Researcher: The target is an RNase H type-1 domain-containing protein from cotton, Gossypium, possibly just one domain of it. Its site spans strands, loops and helices, and the binder is an antibody Fv.

Target: MKVETGRELSIKVQQYIAELEGLRERASTLTLRRNHRLQESYARVTIQFDAAFDYTNFKSASGLVVWSRSGRLIAMKTVLHRIVLSPFAAEAFAGLQALKLGSEMDFPSVTVMGDSRTIIKKCQAMKKDKSNIGAIINDIHSKMTRFEDIRFQFINRTENAFAHKIVEEALKKEEKHTW

Starting design: VH: QVQLPESGPRLVKPSETLSLTCSVSGESVSGVNNANTWIRQHPGKGLEWIGNINGQGDTDYSPSLKTRLTISIDTSKNQFYLRLNSATAADTAVYYCARLWDYLDLSSGTVSETEVWGQGTTVTVSS VL: DIVMTQSPLSLPVTPGEPASISCRSSQSPLESSEFTFRDWYLQKPGQSPQLLIYLISKRASGVPDRFSGSGSGTYFTLKISRVEAEDVGVYYCMQEINDLRTFGQGTKVEIK

Predicted starting complex, target first:
Amino acid sequence: MKVETGRELSIKVQQYIAELEGLRERASTLTLRRNHRLQESYARVTIQFDAAFDYTNFKSASGLVVWSRSGRLIAMKTVLHRIVLSPFAAEAFAGLQALKLGSEMDFPSVTVMGDSRTIIKKCQAMKKDKSNIGAIINDIHSKMTRFEDIRFQFINRTENAFAHKIVEEALKKEEKHTW
Amino acid sequence: QVQLPESGPRLVKPSETLSLTCSVSGESVSGVNNANTWIRQHPGKGLEWIGNINGQGDTDYSPSLKTRLTISIDTSKNQFYLRLNSATAADTAVYYCARLWDYLDLSSGTVSETEVWGQGTTVTVSS
Amino acid sequence: DIVMTQSPLSLPVTPGEPASISCRSSQSPLESSEFTFRDWYLQKPGQSPQLLIYLISKRASGVPDRFSGSGSGTYFTLKISRVEAEDVGVYYCMQEINDLRTFGQGTKVEIK
């Protein structure tokens, strides 16, 4: 299993993040940050994830949306993946990308939300996963140790609408540029 | 249209608990893209943020009030609440509830933000 | 901890003239860890406050284009290109850092 284009599409997401001017200051502040106490003031954010899967070309997109506790949009990110064999694997990859984003932004406490009950349950089950997506789930479990507190929560598709919309747009854009 | 009437006793005696309710109509108090907020304004003074609660029950409190303050939410009644213990005359103010929503417009890649305030309710703390 | 300082605190204006209000945060943006949101509010006489500008420079719905916002570092500024009579009231800056909000002390705008 490969993650081929995550870095290339990170540039597109960085442009969206820059339009959320608070995050531009965060990026600059991260290079200068020395106060460990300030990380505790980010107590909990919510990261919603969703995936879109291209059955024709075996590609997927991950869509991630980060909310503050006060209901403000902090960030959004999309990542394209090639050589993804199933929608199930695509969803697991999106869950992994949510943890990567949380770690990149130095969030100590995160609630990760998705609309796949099976993926959420596998993330919650703290044992080695031997299913077809087991390598991805085990990576998720490994990255959970980077957080002081992390929770996984199932949400309905209608409550995951922002993540769904950005991931659908990302896959459409890839189809145009590929063709 | 979203409306946010504040309700509760307008007169509170010193040392008692100041309790207010914000009743939300036109939209649910739950969700990830919005927050439920209390703000107050002392007579002749500016705005002072009290605290927030979101649909997950996470709270954030003004440091100056934190030790006396509880904000809670009841999604079945579509209400959120303010409790401020050990009231003093310094708590006399107009109390507002407010709600903020962020929306993402994918066609433009921009964030839109909406905020709605209640009309405010005056609470006097005196004997 | 965080102090938001508005300048001026009182602003008599002549209709048709420009006006400018500034706000300074006591927190350095380079040391700010994270999620700063900077907004402007207007409270007209006898009314609840209303959002004018969010994310430093974006106008809230229904806000005329004579209002604009800008800022960098610890400063942000509200400008009114041509003041109208209905623009009187008290203007508040607000900064949200890590889910904690702080209002400025307010700027009273009056027609002179």

Modeller: All structures and binding effects here are computed, not measured. Numbering runs sequentially along each chain, rather than by an antibody scheme.

Researcher: Suppose the first trial has heavy-chain asparagine 54 to arginine and aspartate 102 to tryptophan, plus light-chain proline 29 to histidine. Would binding be poorer?

Modeller: Yes, it is predicted to be poorer. Heavy-chain Trp102 spreads from target Arg72 onto Trp67, Leu73 and Phe162, but the pose shifts and heavy-chain Leu104 loses target Met76. Heavy-chain Arg54 lies against target Arg69, possibly an unfavorable pairing of charges.

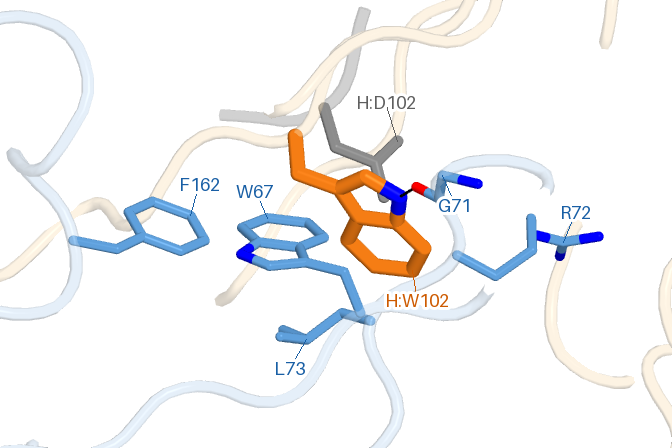
Heavy-chain aspartate 102 to tryptophan near target Trp67, Arg72 and Phe162, with the old side chain gray, the new orange and target residues blue. Here and below, any dashes link polar atoms that lie close in one sampled model; only those that persist from model to model count as bonds in the text.

Researcher: Would heavy-chain alanine 35 to threonine and leucine 104 to phenylalanine, with light-chain aspartate 99 to phenylalanine, leave binding unaffected?

Modeller: No, predicted binding drops. Light-chain Asp99 in CDR-L3 forms a salt bridge with target Arg69 and hydrogen bonds along Ser68 to Ser70; phenylalanine can only rest against Arg69. Heavy-chain residue 104 also loses target Phe162.

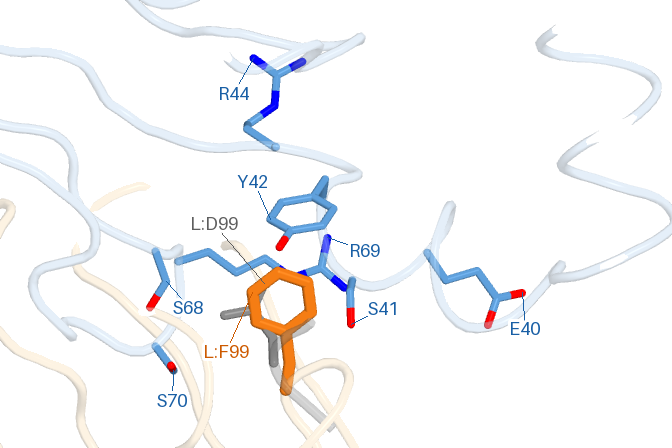
Light-chain aspartate 99 to phenylalanine beside target Ser68, Arg69 and Ser70.

Researcher: Is binding worse after heavy-chain aspartate 58 to glycine, with light-chain glutamate 34 to proline, phenylalanine 37 to methionine and methionine 94 to leucine?

Modeller: Yes, far worse in the prediction, with no reliable pose. Originally, heavy-chain Asp58 meets target Arg69, while light-chain Glu34 and Phe37 meet target Tyr42 and Arg72. Glycine and proline may also disturb the loops.

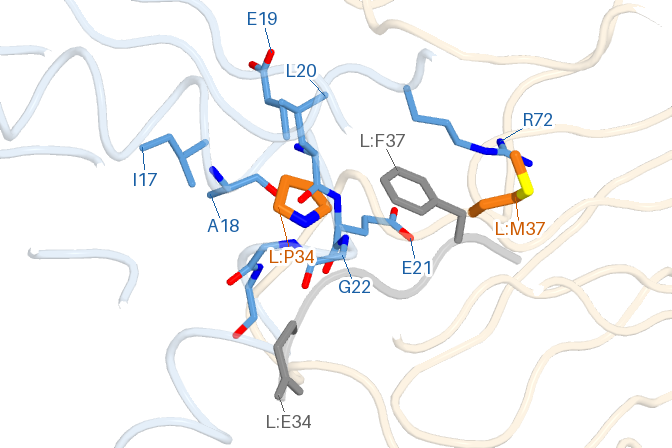
Light-chain glutamate 34 to proline and phenylalanine 37 to methionine, with target Glu21, Arg24 and Arg72.

Researcher: Is a variant with heavy-chain threonine 59 to leucine, plus light-chain serine 57 to tyrosine and arginine 101 to glutamate, worse than the running best?

Modeller: Yes, it is predicted to be far worse, and its placement is uncertain. Light-chain Arg101 sits near target Arg72, so reversing its charge looks attractive, and the other positions have little target contact. The contacts don't explain this result.

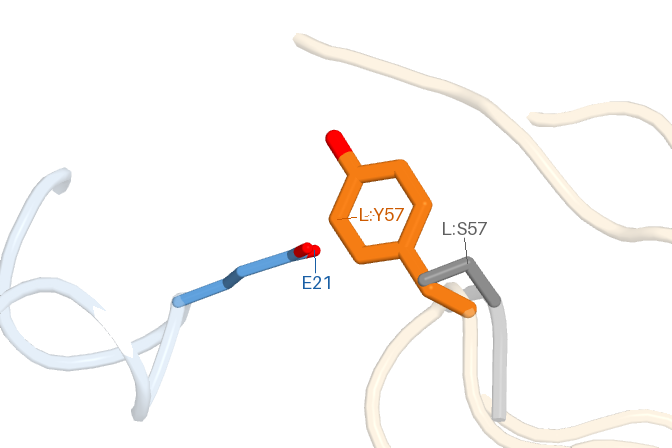
Light-chain serine 57 to tyrosine with target Glu21.

Researcher: How would heavy-chain leucine 104 to aspartate and glycine 109 to asparagine, with light-chain serine 32 to valine and methionine 94 to isoleucine, change engagement?

Modeller: Modelled engagement weakens greatly, and the pose is different. Heavy-chain residue 104 leaves target Met76 and Phe162 to hydrogen-bond around Ser116 to Thr118. A carboxylate probably suits the original hydrophobic patch poorly.

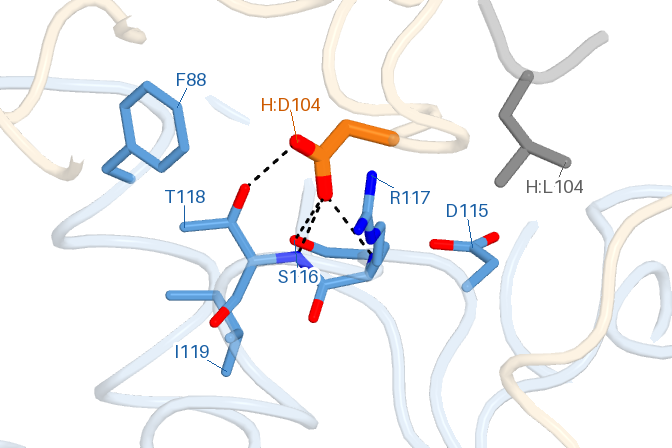
Heavy-chain leucine 104 to aspartate near target Ser116, Arg117 and Thr118.

Researcher: Better, worse or tie for heavy-chain asparagine 54 to isoleucine, with light-chain serine 33 to glycine and asparagine 98 to phenylalanine?

Modeller: Worse, as predicted binding goes. Isoleucine cannot keep heavy-chain Asn54's hydrogen bond to the target's Arg69 backbone, and heavy-chain Asp58 loses that arginine too. Light-chain residue 33 gives up its bonds to target Tyr42.

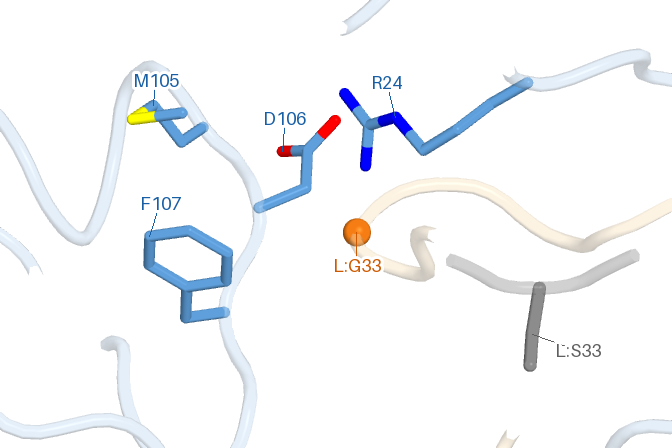
Light-chain serine 33 to glycine near target Met105, Asp106 and Phe107.

Researcher: Suppose we have heavy-chain aspartate 58 to asparagine and light-chain arginine 101 to serine. Would the binder be poorer?

Modeller: Yes, much poorer by prediction, with no dependable pose. One mutation removes a negative charge beside target Arg69, the other a positive charge near Arg72. Either could be responsible.

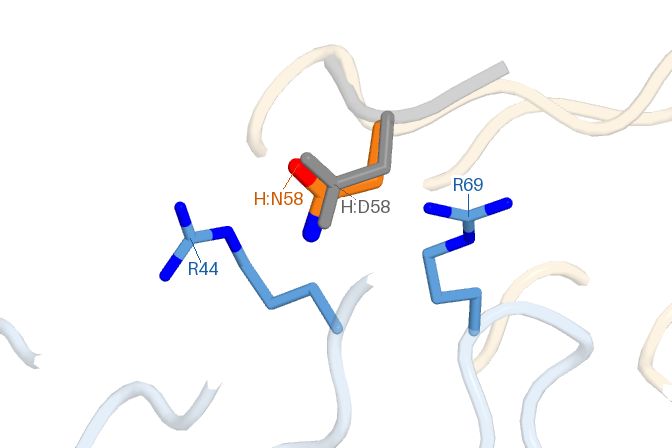
Heavy-chain aspartate 58 to asparagine with target Arg44 and Arg69.

Researcher: Would heavy-chain leucine 104 to isoleucine, with light-chain glutamate 31 to aspartate and serine 33 to isoleucine, leave binding unaffected?

Modeller: Yes, predicted binding is essentially unaffected, so the start remains the running best. Heavy-chain Ile104 keeps target Met76 and Phe162 and adds Leu73. Light-chain residue 33 loses its bonds to target Tyr42, suggesting they are dispensable or compensated.

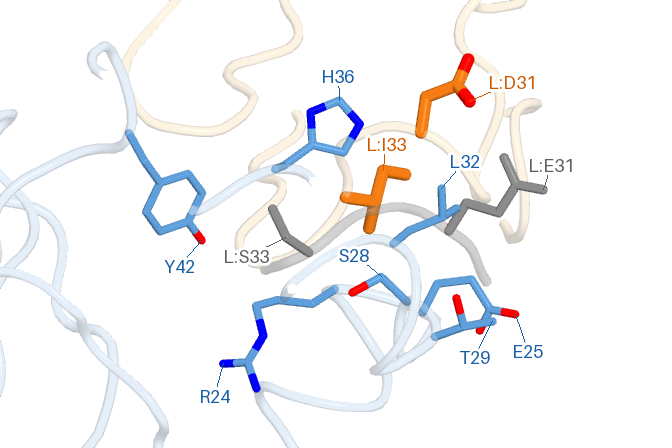
Light-chain serine 33 to isoleucine and glutamate 31 to aspartate, with target Thr29, His36 and Tyr42.

Researcher: Is binding worse after light-chain phenylalanine 35 to tryptophan and glutamate 96 to glycine?

Modeller: Yes, the prediction is far worse and gives no trustworthy pose. Glycine removes light-chain Glu96's salt bridge to target Arg72 and hydrogen bond to Ser70. Tryptophan may also crowd the spot where light-chain Phe35 meets target Ile74 and Phe107.

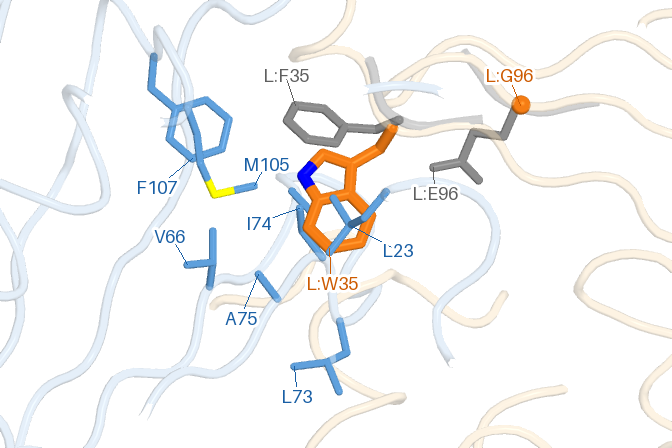
Light-chain phenylalanine 35 to tryptophan and glutamate 96 to glycine, with target Leu73, Ile74 and Phe107.

Researcher: Is the variant with light-chain serine 32 to alanine, serine 33 to glutamine, arginine 38 to tryptophan and arginine 101 to aspartate worse?

Modeller: Yes, it is computed to be far worse, without a settled pose. Light-chain Arg38's salt bridge to target Glu25 cannot survive. All three replacements of light-chain Arg101 accompany large losses, though none is tested alone.

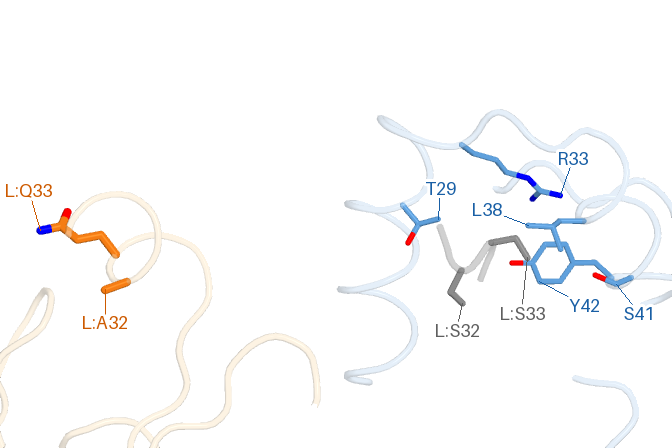
Light-chain serine 33 to glutamine and serine 32 to alanine, with target Arg33 and Tyr42.

Researcher: How would heavy-chain asparagine 33 to glutamine, with light-chain serine 33 to asparagine and glutamate 96 to glycine, change engagement?

Modeller: Predicted engagement falls sharply, leaving the pose unresolved. Light-chain Glu96 is again missing, which points toward its bridge to target Arg72. Lengthening heavy-chain Asn33, which rests on target Trp67 and Phe162, may contribute.

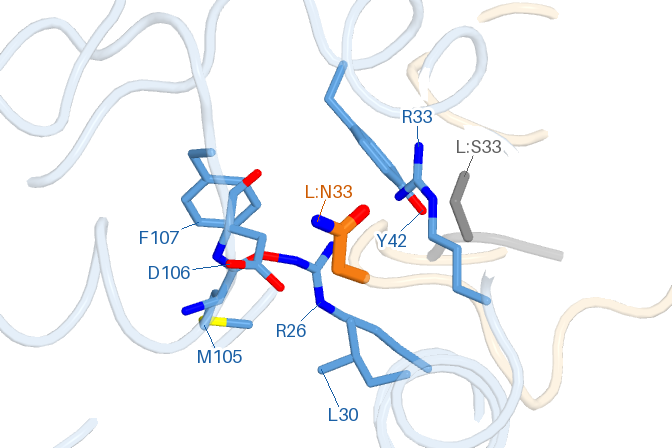
Light-chain serine 33 to asparagine with target Tyr42, Asp106 and Phe107.

Researcher: Better, worse or tie for heavy-chain alanine 35 to tyrosine and leucine 106 to tyrosine, with light-chain serine 32 to valine and aspartate 99 to methionine?

Modeller: Far worse in the model, with no convincing pose. Methionine cannot supply light-chain Asp99's salt bridge to target Arg69. The tyrosines may be too bulky where heavy-chain Ala35 meets target Ser70 and heavy-chain Leu106 meets the target helix around Lys165.

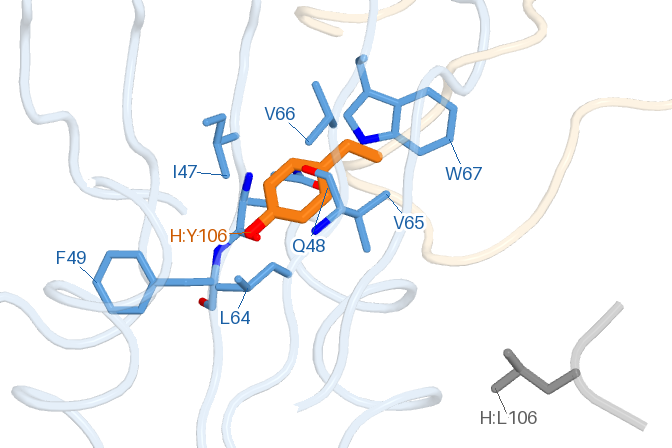
Heavy-chain leucine 106 to tyrosine with target Gln48, Phe49 and Trp67.

Researcher: Suppose we have heavy-chain leucine 100 to arginine and threonine 110 to glutamate, plus light-chain serine 32 to arginine. Would binding be poorer?

Modeller: No, it is predicted to be better, and this becomes the running best. Heavy-chain residue 100 goes from grazing target Arg72 to hydrogen-bonding the backbone of Ser70 and Gly71, which may outweigh the nearby like charge. The other two make no lasting target contact, and no mutation is isolated.

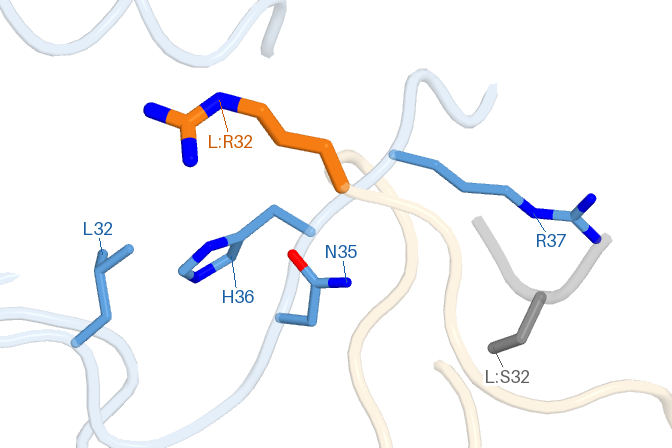
Light-chain serine 32 to arginine with target Leu32, His36 and Arg37.

Researcher: On that design, would heavy-chain glutamine 56 to asparagine and tyrosine 103 to valine leave binding unaffected?

Modeller: No, predicted binding rises, and both carry forward. The shorter amide at heavy-chain 56 trades packing on target Met113 for a hydrogen bond to Gln153, while heavy-chain 103 loses only a glancing contact with target Phe162. The shifted pose also brings light-chain Glu34 onto target Ile74.

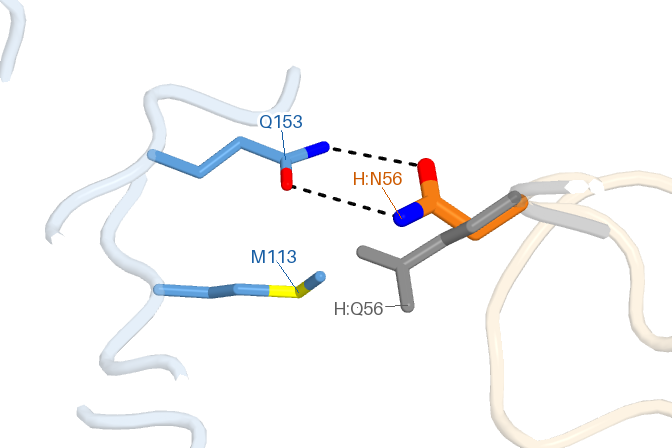
Heavy-chain glutamine 56 to asparagine with target Met113 and Gln153.

Researcher: Is binding worse after heavy-chain glycine 31 to leucine, with light-chain arginine 32 to leucine and asparagine 98 to aspartate?

Modeller: Yes, predicted binding is worse, so these are dropped. Heavy-chain Leu31 gains packing on target Glu159, but light-chain Glu34 loses target Ile74. Light-chain Arg32's faint contact with target Asp106 also goes, perhaps a useful charge pairing.

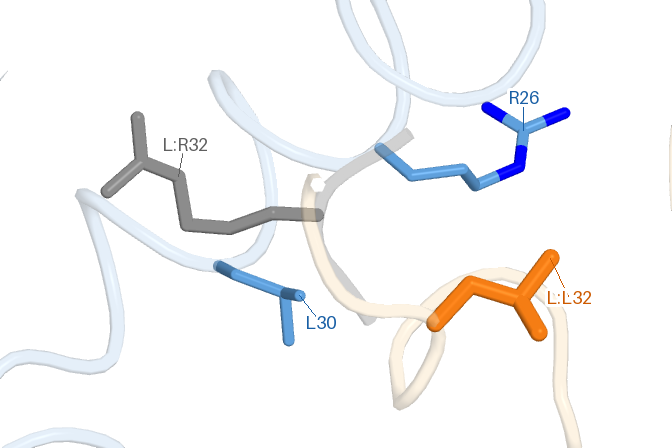
Light-chain arginine 32 to leucine with target Arg26 and Leu30.

Researcher: Is the variant with heavy-chain serine 30 to threonine, asparagine 34 to alanine, aspartate 102 to asparagine and glycine 109 to leucine worse than the running best?

Modeller: No, it is predicted to be better, and all four stay. Heavy-chain Asn102 keeps target Trp67 and Phe162 and adds a hydrogen bond to the Gly71 backbone; a neutral amide plausibly suits those rings better than a carboxylate. Heavy-chain Leu109 newly reaches target Glu169, though the credit cannot be divided.

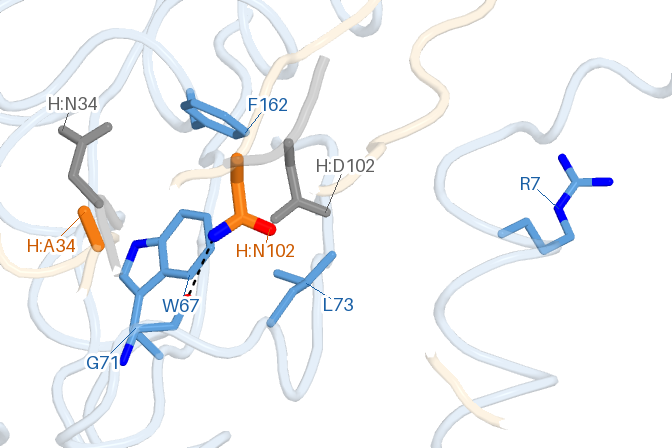
Heavy-chain aspartate 102 to asparagine and asparagine 34 to alanine, with target Trp67, Gly71 and Phe162.

Researcher: Which design is best overall?

Modeller: That last one, predicted to bind far better than the start, with a confidently modelled interface: VH: QVQLPESGPRLVKPSETLSLTCSVSGESVTGVNAANTWIRQHPGKGLEWIGNINGNGDTDYSPSLKTRLTISIDTSKNQFYLRLNSATAADTAVYYCARRWNVLDLSSLEVSETEVWGQGTTVTVSS VL: DIVMTQSPLSLPVTPGEPASISCRSSQSPLERSEFTFRDWYLQKPGQSPQLLIYLISKRASGVPDRFSGSGSGTYFTLKISRVEAEDVGVYYCMQEINDLRTFGQGTKVEIK

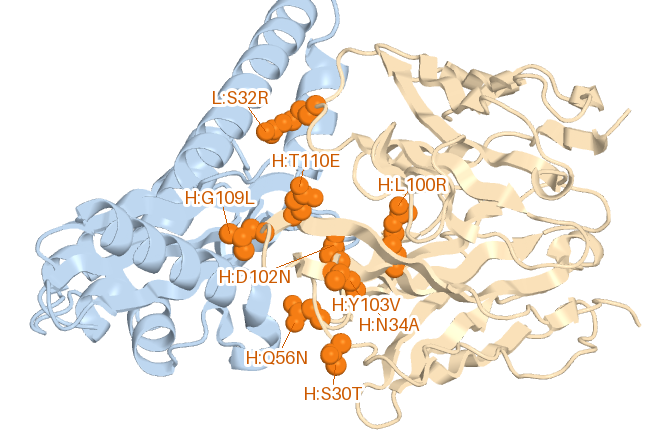
The final complex, target pale blue and binder pale orange, with side chains that differ from the start as orange spheres.

Researcher: What does this target want from a binder?

Modeller: The predictions favor acids around its Ser68 to Arg72 loop: heavy-chain Asp60 and light-chain Asp99 for target Arg69, and heavy-chain Glu113 with light-chain Asp39 and Glu96 for target Arg72. They favor small amides at heavy-chain 54, 56 and 102 to bond with the loop backbone and target Gln153.

Hydrophobic side chains suit the flanks: light-chain Phe35 on target Ile74 and Phe107, and aliphatic heavy-chain 104, 106, 109 and 111 across target Leu73, Met76 and the Phe162 to Glu169 helix. Heavy-chain Arg100 and light-chain Arg32 are also favored, the latter finally bonding to the backbone of target Met105 and Asp106.

With the caution that mutations always come in groups, the predictions argue against removing the acids facing that loop, charging heavy-chain 104, replacing light-chain Arg101 or adding large aromatics at existing contacts.